# Reshaping a minibinder against a DNA ligase D phosphoesterase domain

The starting design is a 90-residue minibinder that lays two helices against its target, the DNA ligase D 3'-phosphoesterase domain-containing protein from a Planctomycetota bacterium. Every structure and binding effect described here is computed, not measured.

Target sequence: MDGSPRAFVVQEHQVAPGDLHYDLMIEAGEVLVTFQLDEAPRAEGVVGRRSFDHRRRYLDYEGPISQDRGEVRIWDRGQVEDLEGDPRASSYRLRFSGRRLRGEWALHEAGERVRLARESA

Starting binder: SAEEFEEALDFLEELAYMVQRMFNMIEDMLERMYRRLVRSGGGNMPIVRMVMMMIEIVRMLKRMFFEMFRIMMRMIERERRREMRRRRER

A model of the two together, with the target as the first chain:
């Protein structure tokens, strides 16, 4: 995948009524490097946490998740291009080519939190 | 069988999700304790340093778990692919 765009998906994950988060998943080889975001991505910025690597099946999956883990729906998908770093780096600049997410964004990790925000035009 | 590998992967994912939630809850509780102690007694108390160390340990354990999970997932995926190849080759 080096030098090629990576697939990405943002899944809206409804765990239970009133329990909602967004999983940003970025292809890295045979897995999806995953970030659990507290709210839908916004240009001003959203915060979240790095999560465990997910299987590639989630790039196109919608529906229930086993054992009462709720349901997922695709909020956005497309490709990302690495501008600086990669999905595992603590500072990662990327360009989204999705239906909703477009342009240059950055993921910055500080302590146990990550922040995803659009870079100023 | 292929079905058994899928069930193992589903189980591991469920386990990873539960363990992640556990670590995140513990981390949040410790961070709240840290903030309250600093507010009431100041940041230089020995107990504040101990809580900071506990937070760092929890974060380290979470990262180690994520690495272990990645390795286990890879091992199961590799074995599934070998089994599928055997079936095609008869």
């Amino acid at each position: 995948m080096d030098g090629s765009p990576r697939a990405f998906v943002v899944q809206e994950h409804q765990v239970a009524p009133g329990d909602l988060h967004y999983d940003l998943m970025i292809e890295a080889g045979e897995v999806l490097v995953t970030f659990q975001l507290d709210e839908a991505p916004r240009a001003e910025g959203v915060v979240g946490r790095r999560s465990f690597d997910h299987r590639r099946r989630y790039l196109d999956y919608e529906g229930p998740i086993s054992q009462d883990r709720g349901e997922v729906r695709i909020w956005d998908r497309g490709q990302v291009e690495d501008l600086e770093g990669d999905p595992r780096a603590s500072s990662y600049r990327l360009r989204f080519s999705g239906r909703r997410l477009r342009g240059e964004w950055a993921l910055h990790e500080a302590g146990e939190r990550v922040r995803l925000a659009r870079e100023s035009a | 069988s292929a079905e058994e590998f899928e069930e193992a992967l589903d189980f591991l994912e469920e386990l990873a999700y539960m363990v992640q939630r556990m670590f995140n809850m513990i981390e949040d509780m410790l961070e709240r304790m840290y903030r309250r102690l600093v507010r009431s007694g100041g940041g230089n108390m020995p107990i504040v340093r101990m809580v900071m160390m506990m937070i760092e340990i929890v974060r380290m354990l979470k990262r180690m778990f994520f690495e272990m999970f990645r390795i286990m997932m890879r091992m199961i995926e590799r074995e599934r692919r070998r089994e599928m190849r055997r079936r095609r080759e008869r």

On the binder's first helix, Glu6, Asp10 and Glu13 form salt bridges with target Arg55. Farther along, binder Asn24, Glu27 and Asp28 meet target Arg49. Between these charged patches, a target loop presents Phe52 to binder Ala16, Tyr17 and Gln20, and to Phe66 and Phe69 on the second helix.

Each variant is made from, and compared with, the best design so far, called the reference. All swaps are in the binder.

## Glu13Gln, Arg21Tyr, Asn24Tyr and Asp28Glu

Q: Is this variant predicted to gain or lose affinity relative to the reference?

A: It is predicted to lose affinity. Gln13 hydrogen-bonds to the backbone of target Arg55 but cannot keep the salt bridge. Glu28 drops the bridges to target Arg49 and Arg113, and Tyr24 rests against that Arg49 without the former hydrogen bond. Position 21 makes no lasting contact either way. Weaker charge pairing may be responsible, though no swap is isolated.

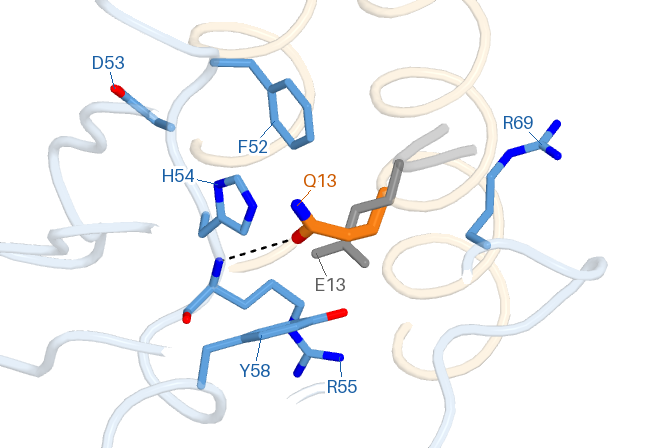
Glu13Gln near target Arg55 and Tyr58, with the old side chain gray, the new one orange and target residues blue. Dashes in these pictures mark polar contacts in a single prediction; only those that persist from model to model count as bonds in the text.

## Asp10Gln and Glu13Asn

Q: Would these swaps be expected to help or hurt the interaction?

A: Hurt, in the prediction. Both first-helix acids become neutral amides and give up their salt bridges to target Arg55. Asn13 still hydrogen-bonds to target Tyr58, while Gln10 finds no regular partner. Binder Glu77 picks up a bridge to the same arginine, apparently too little to compensate.

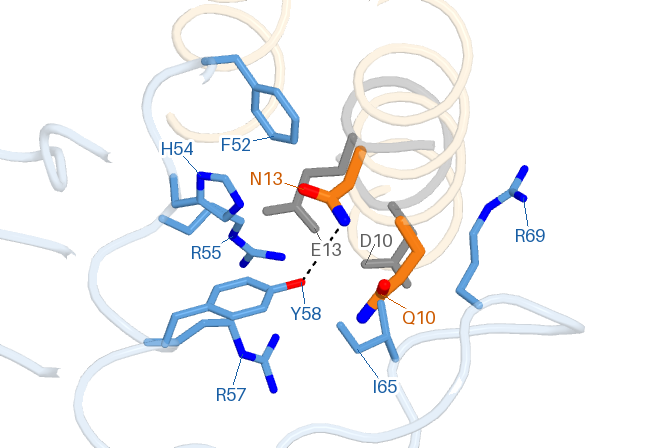
Glu13Asn and Asp10Gln beside target Arg55, Arg57 and Tyr58.

## Glu13Ala and Phe66Met

Q: What is the predicted effect of this pair on complex formation?

A: Complex formation is predicted to be strongly disfavoured. Ala13 is too short to keep the contacts with target Arg55 and Tyr58. On the second helix, Phe66 lay against target Ser51 and Phe52, whereas Met66 only grazes the latter. A polar anchor and an aromatic contact go together, so their shares of the loss are unknown.

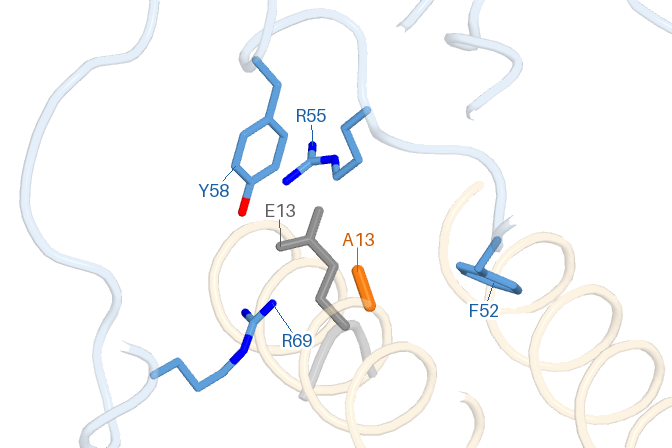
Glu13Ala with target Phe52, Arg55 and Tyr58.

## Ala8Met, Asp10Glu, Phe66Asn and Phe69Gly

Q: Do these swaps tend to improve or spoil modelled binding?

A: They spoil it badly in the model, which yields no reliable placement and so no new contacts to read. Previously, binder Ala8 had no regular partner, Asp10 bridged to target Arg55, and both phenylalanines covered target Phe52. Removing both rings plausibly dismantles that hydrophobic patch, and glycine may also loosen the helix.

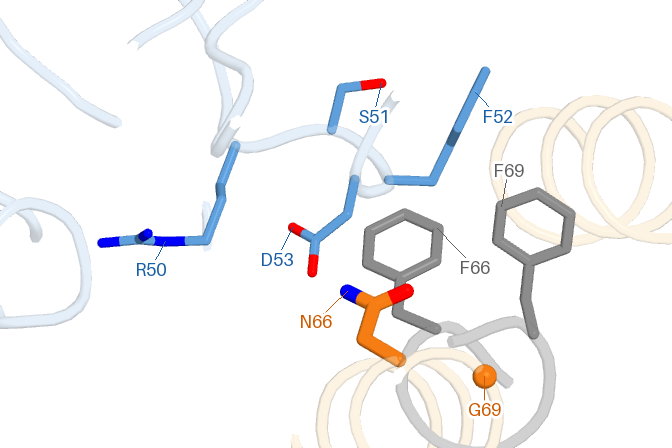
Phe66Asn and Phe69Gly near target Ser51 and Phe52.

## Asn24Trp

Q: Does the Asn24Trp variant gain or lose predicted affinity?

A: It gains predicted affinity. The first-helix asparagine hydrogen-bonded to target Arg49. Tryptophan gives up that bond but lies against both Arg49 and Gln36 on the target's strands. A broad indole ring suits an arginine's flat, charged end, and the wider coverage probably explains the gain. This variant becomes the reference.

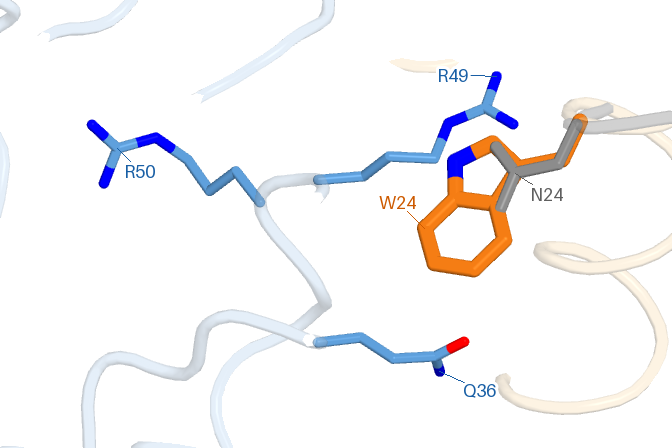
Asn24Trp beside target Gln36, Arg49 and Arg50.

## Tyr17Trp

Q: Would Tyr17Trp help or hurt the modelled interaction?

A: Neither, really, as modelled. The larger ring keeps tyrosine's contacts with target Phe52 and Arg69 and also reaches target His13 and Val15. Touching more surface brings no evident benefit here, and the reference keeps Tyr17.

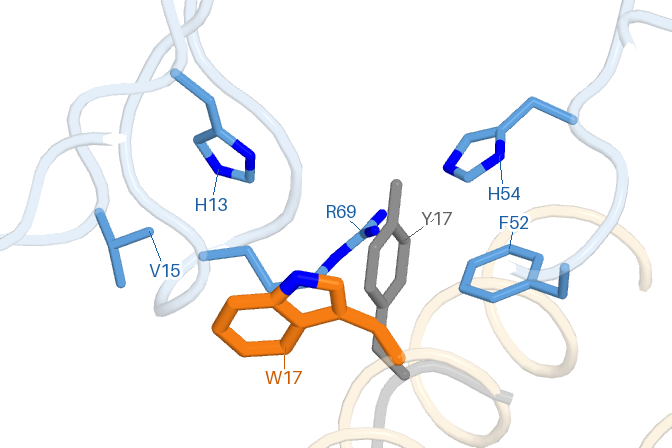
Tyr17Trp among target His13, Val15, Phe52 and Arg69.

## Trp24Tyr and Glu31Gln

Q: What should these swaps do to complex formation?

A: They are predicted to leave it about the same. Tyr24 loses target Gln36 but stays against target Arg49 and adds hydrogen bonding, including to the backbone of target Arg50. Gln31 trades a salt bridge with target Arg113 for a hydrogen bond to target Glu112. These exchanges may balance, and neither is adopted.

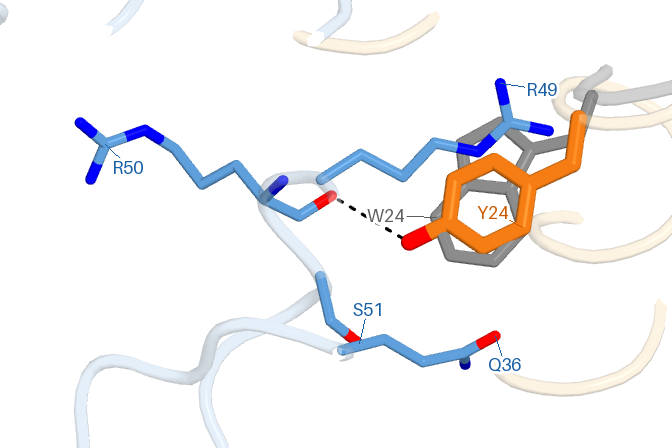
Trp24Tyr with target Gln36, Arg49 and Arg50.

## Leu9Phe

Q: Is Leu9Phe expected to improve or spoil binding?

A: It seems to do neither in the prediction. Leucine and phenylalanine both lean on target Arg55 from early in the first helix. Either hydrophobic side chain appears adequate, so Leu9 stays.

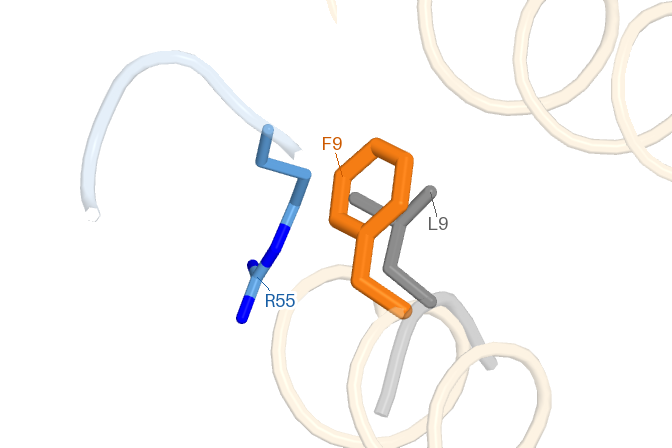
Leu9Phe against target Arg55.

## Asp28Asn

Q: Does removing this charge raise or lower predicted affinity?

A: Neither gain nor loss is predicted. Binder Asp28 bridges to target Arg49 and Arg113, while the similarly sized asparagine keeps only a hydrogen bond to Arg49. A short polar side chain seems sufficient, perhaps because water competes with surface salt bridges. The reference retains Asp28.

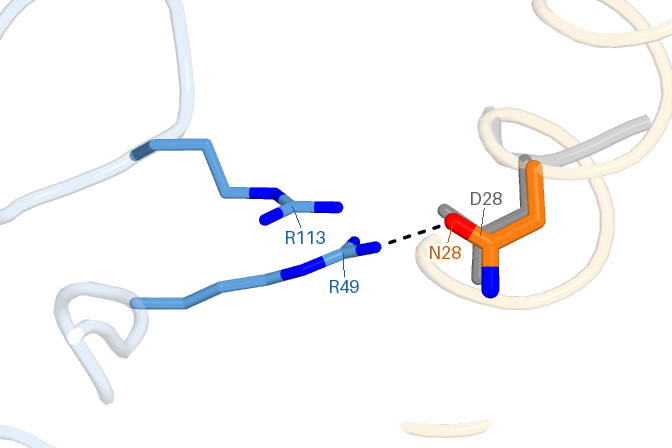
Asp28Asn near target Arg49 and Arg113.

## Glu13Tyr, Ala16Met, Phe69Trp and Glu77Tyr

Q: Would these larger side chains help or hurt?

A: Neither, according to the model. Tyr13 loses the salt bridge to target Arg55 but spreads over that residue and target Phe52 and His54. Met16 and Trp69 maintain contact with target Phe52, the tryptophan adding a hydrogen bond to the backbone of target Asp53. Tyr77 reaches target Glu30 and Val31. Added packing may offset lost charge pairing, but the reference is unchanged.

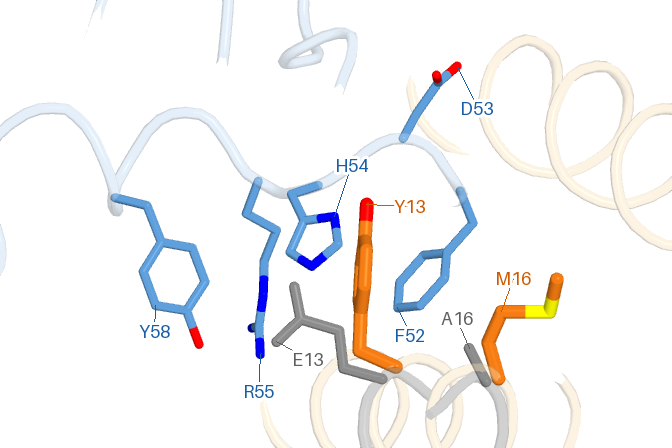
Glu13Tyr and Ala16Met around target Phe52, His54 and Arg55.

## Glu14Ala, Ala16Met, Tyr17Phe and Met73Leu

Q: How is complex formation predicted to respond?

A: It is predicted to be favoured. Glu14 only brushed target Ser66, whereas the small Ala14 nestles against target Gln67 and Arg69. Met16 stays on target Phe52, and Phe17 leaves that ring for target His13 and Val15 while keeping target Arg69. On the second helix, Leu73 exchanges target Arg55 for Val31, Asp53 and His54. A closer fit is a reasonable inference, though no swap can claim the credit alone. All four enter the reference.

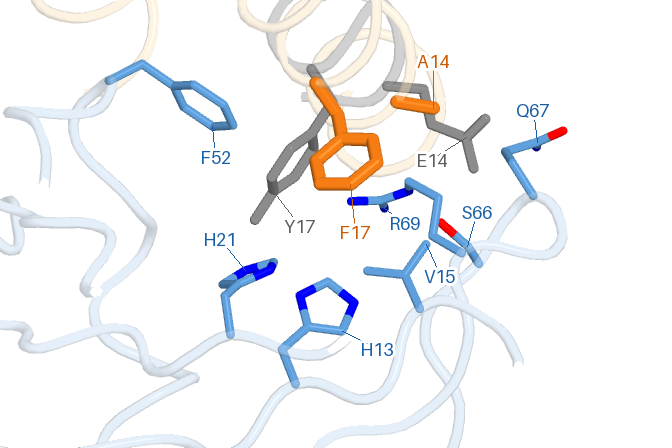
Tyr17Phe and Glu14Ala with target His13, Val15, Gln67 and Arg69.

## Glu6Met, Glu13Lys, Ala14Ser and Arg63Glu

Q: Does this combination tend to improve or spoil predicted binding?

A: It spoils predicted binding severely, leaving no trustworthy pose. In the reference, binder Glu6 and Glu13 pair with target arginines, Ala14 sits against target Gln67 and Arg69, and Arg63 pairs with target Glu112. The swaps remove one charge, reverse two and add a hydroxyl at position 14. Repulsion is a likely contributor, particularly with lysine facing target Arg55 and Arg69.

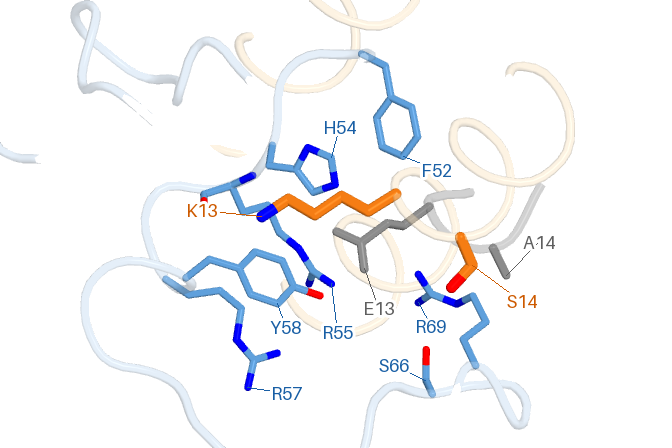
Glu13Lys and Ala14Ser laid onto the reference's pose, near target Arg55, Tyr58 and Arg69.

## Asp10Glu and Phe66Asn

Q: Is this variant expected to gain or lose affinity?

A: It is expected to lose affinity. The longer Glu10 gives up aspartate's bridge to target Arg55 and only skims the surface. Asn66 still touches target Phe52 but loses target Ser51, and a small amide is a poor substitute for a ring in a hydrophobic patch. Either swap could be responsible on this evidence.

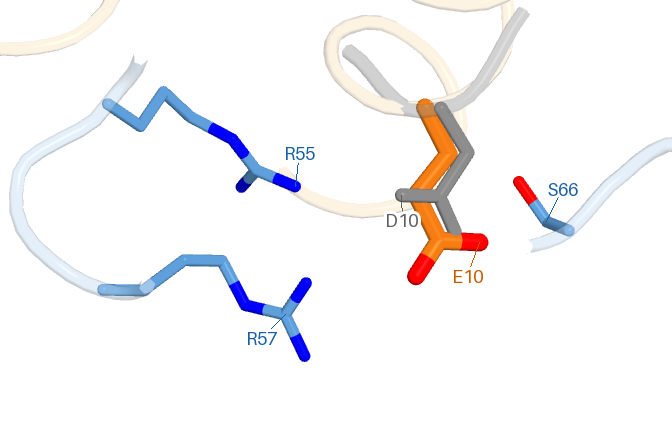
Asp10Glu near target Arg55, Arg57 and Ser66.

## Asp10Glu and Gln20Glu

Q: Would this pair help or hurt the computed interaction?

A: Neither, really, in the computation. Glu10 again lacks the bridge to target Arg55, though it touches target Ser66. Glu20 keeps the hydrogen bond to target Ser51 but loses the one to target Phe52's backbone. Neither is kept. Since Asp10Glu is tolerated here, Phe66Asn becomes the likelier cause of the preceding loss.

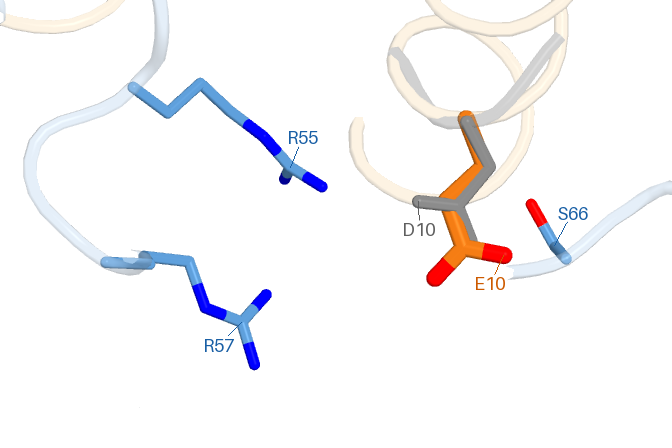
Asp10Glu with target Arg55, Arg57 and Ser66.

## Phe17Tyr and Arg74Val

Q: What is the predicted outcome for complex formation?

A: It is predicted to be favoured. The restored Tyr17 keeps target His13 and Arg69 but lets go of target Val15. On the second helix, Val74 replaces a salt bridge to target Glu30 with close packing against it. Elsewhere, binder Glu6 gains a backbone hydrogen bond with target Arg55, and binder Glu77 meets target Arg56, suggesting that the helices settle differently. Both swaps join the reference.

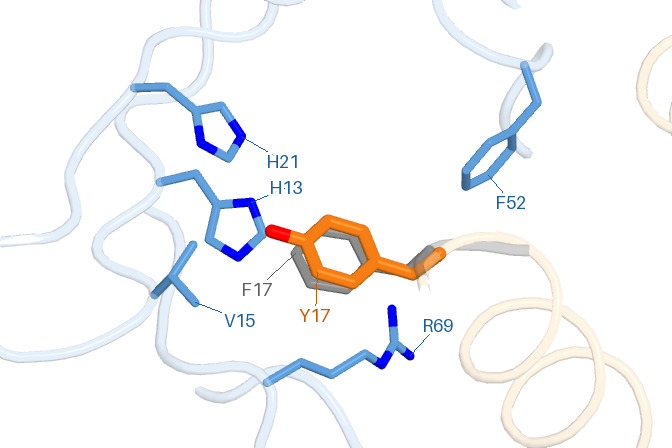
Phe17Tyr beside target His13, Val15 and Arg69.

## Tyr17Phe

Q: Does removing the hydroxyl improve or spoil modelled binding?

A: It seems to do neither in the model. Phe17 adds target Val15 and His21 to the contacts tyrosine makes. Because this reverses just one of the preceding swaps, it points to Arg74Val as the source of that gain. Tyr17 stays.

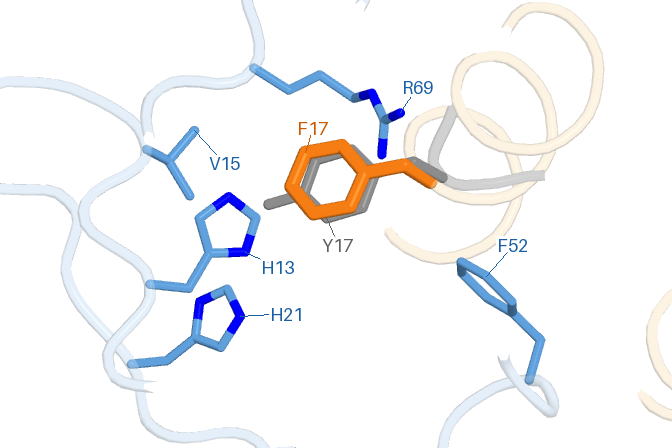
Tyr17Phe among target His13, Val15, His21 and Arg69.

## Asp10Glu and Lys62Arg

Q: Does this variant gain or lose predicted affinity?

A: The prediction shows neither gain nor loss. Glu10 gives up the bridges to target Arg55 and Arg57, while Arg62 preserves lysine's pairing with target Glu112. Binder Glu77 gains a bridge to target Arg55, which may compensate. Neither swap is carried forward.

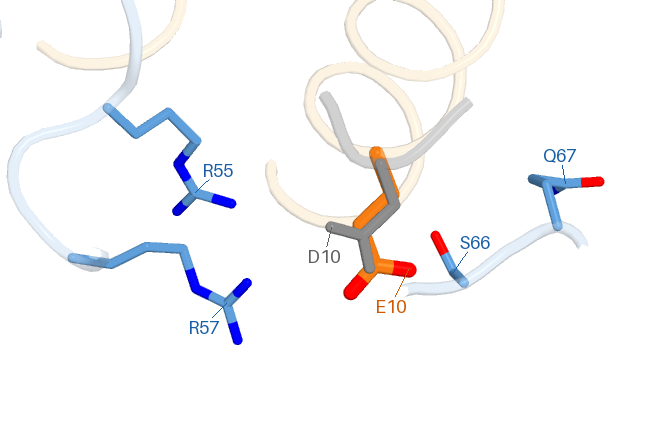
Asp10Glu near target Arg55, Arg57 and Ser66.

## Gln20Glu, Arg63Met, Leu73Tyr and Glu77Gln

Q: Would these swaps be expected to help or hurt?

A: Hurt, as predicted. Met63 loses the salt bridge to target Glu112, and Gln77 withdraws from target Glu30 and Arg56. The bulkier Tyr73 keeps target Val31 but trades target Asp53 and His54 for Arg55. Glu20 again loses the bond to target Phe52's backbone, but that swap was tolerated earlier, so suspicion falls on the second-helix changes together.

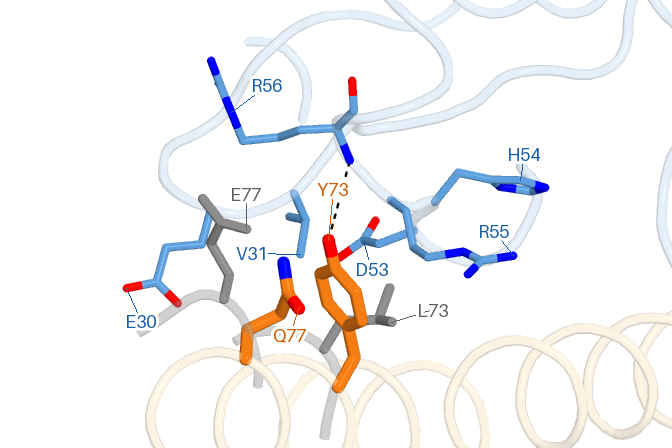
Leu73Tyr and Glu77Gln with target Glu30, Val31, Asp53 and Arg55.

## Phe11Asn, Trp24Tyr, Lys62His and Glu77Asn

Q: How should this set affect complex formation?

A: Complex formation is predicted to be disfavoured. Asn11 gains a hydrogen bond to target Gln67, which phenylalanine only grazed. Tyr24 again trades target Gln36 for a bond to target Arg50's backbone. His62 loses the bridge to target Glu112, as does the neighbouring binder Arg63, and Asn77 loses target Arg56 and scarcely reaches target Glu30. Tyr24 was tolerated in an earlier pairing, so the second-helix losses may matter more.

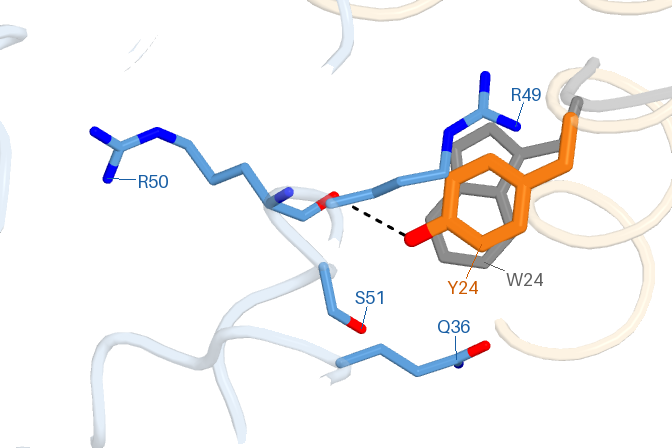
Trp24Tyr beside target Gln36, Arg49 and Arg50.

## The resulting design

The best design is the reference established by Phe17Tyr and Arg74Val: SAEEFEEALDFLEALMYMVQRMFWMIEDMLERMYRRLVRSGGGNMPIVRMVMMMIEIVRMLKRMFFEMFRIMLVMIERERRREMRRRRER

It differs from the start by Glu14Ala, Ala16Met, Asn24Trp, Met73Leu and Arg74Val. Its predicted binding is far better, and its interface is modelled with confidence.

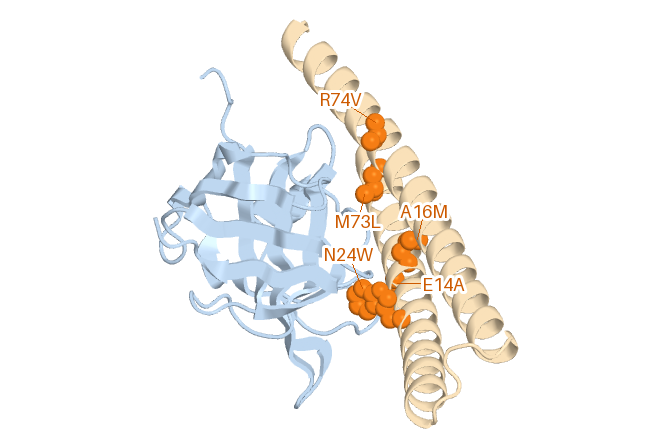
The final complex, with the target pale blue, the binder pale orange and side chains that differ from the start shown as orange spheres.

## What this target wants from a binder

The predictions favour hydrophobic cover over target Phe52, supplied by binder Met16, Phe66 and Phe69, with Gln20 hydrogen-bonding alongside. Every variant lacking Phe66 fares worse, although each carries other swaps too.

Facing target Arg55, Arg57 and Arg69, they favour an acidic first helix, with Glu6, Asp10 and especially Glu13. Position 10 can tolerate glutamate. At position 13, tyrosine holds level in one combination, while alanine, amides and lysine appear only in poorer variants.

Tryptophan at binder position 24, over target Gln36 and Arg49, gives the one predicted gain from a lone swap. Position 17 accepts any of the three aromatics tried, and position 28 need not be charged. Compact nonpolar residues at binder positions 14, 73 and 74 accompany the other gains, with the best evidence for Val74.

The predictions also favour keeping positive charges at binder positions 62 and 63, opposite target Glu112, and glutamate over an amide at position 77, though these preferences come from combined swaps. Above all, they argue against stripping the rings from around target Phe52 or reversing charges that already complement the target.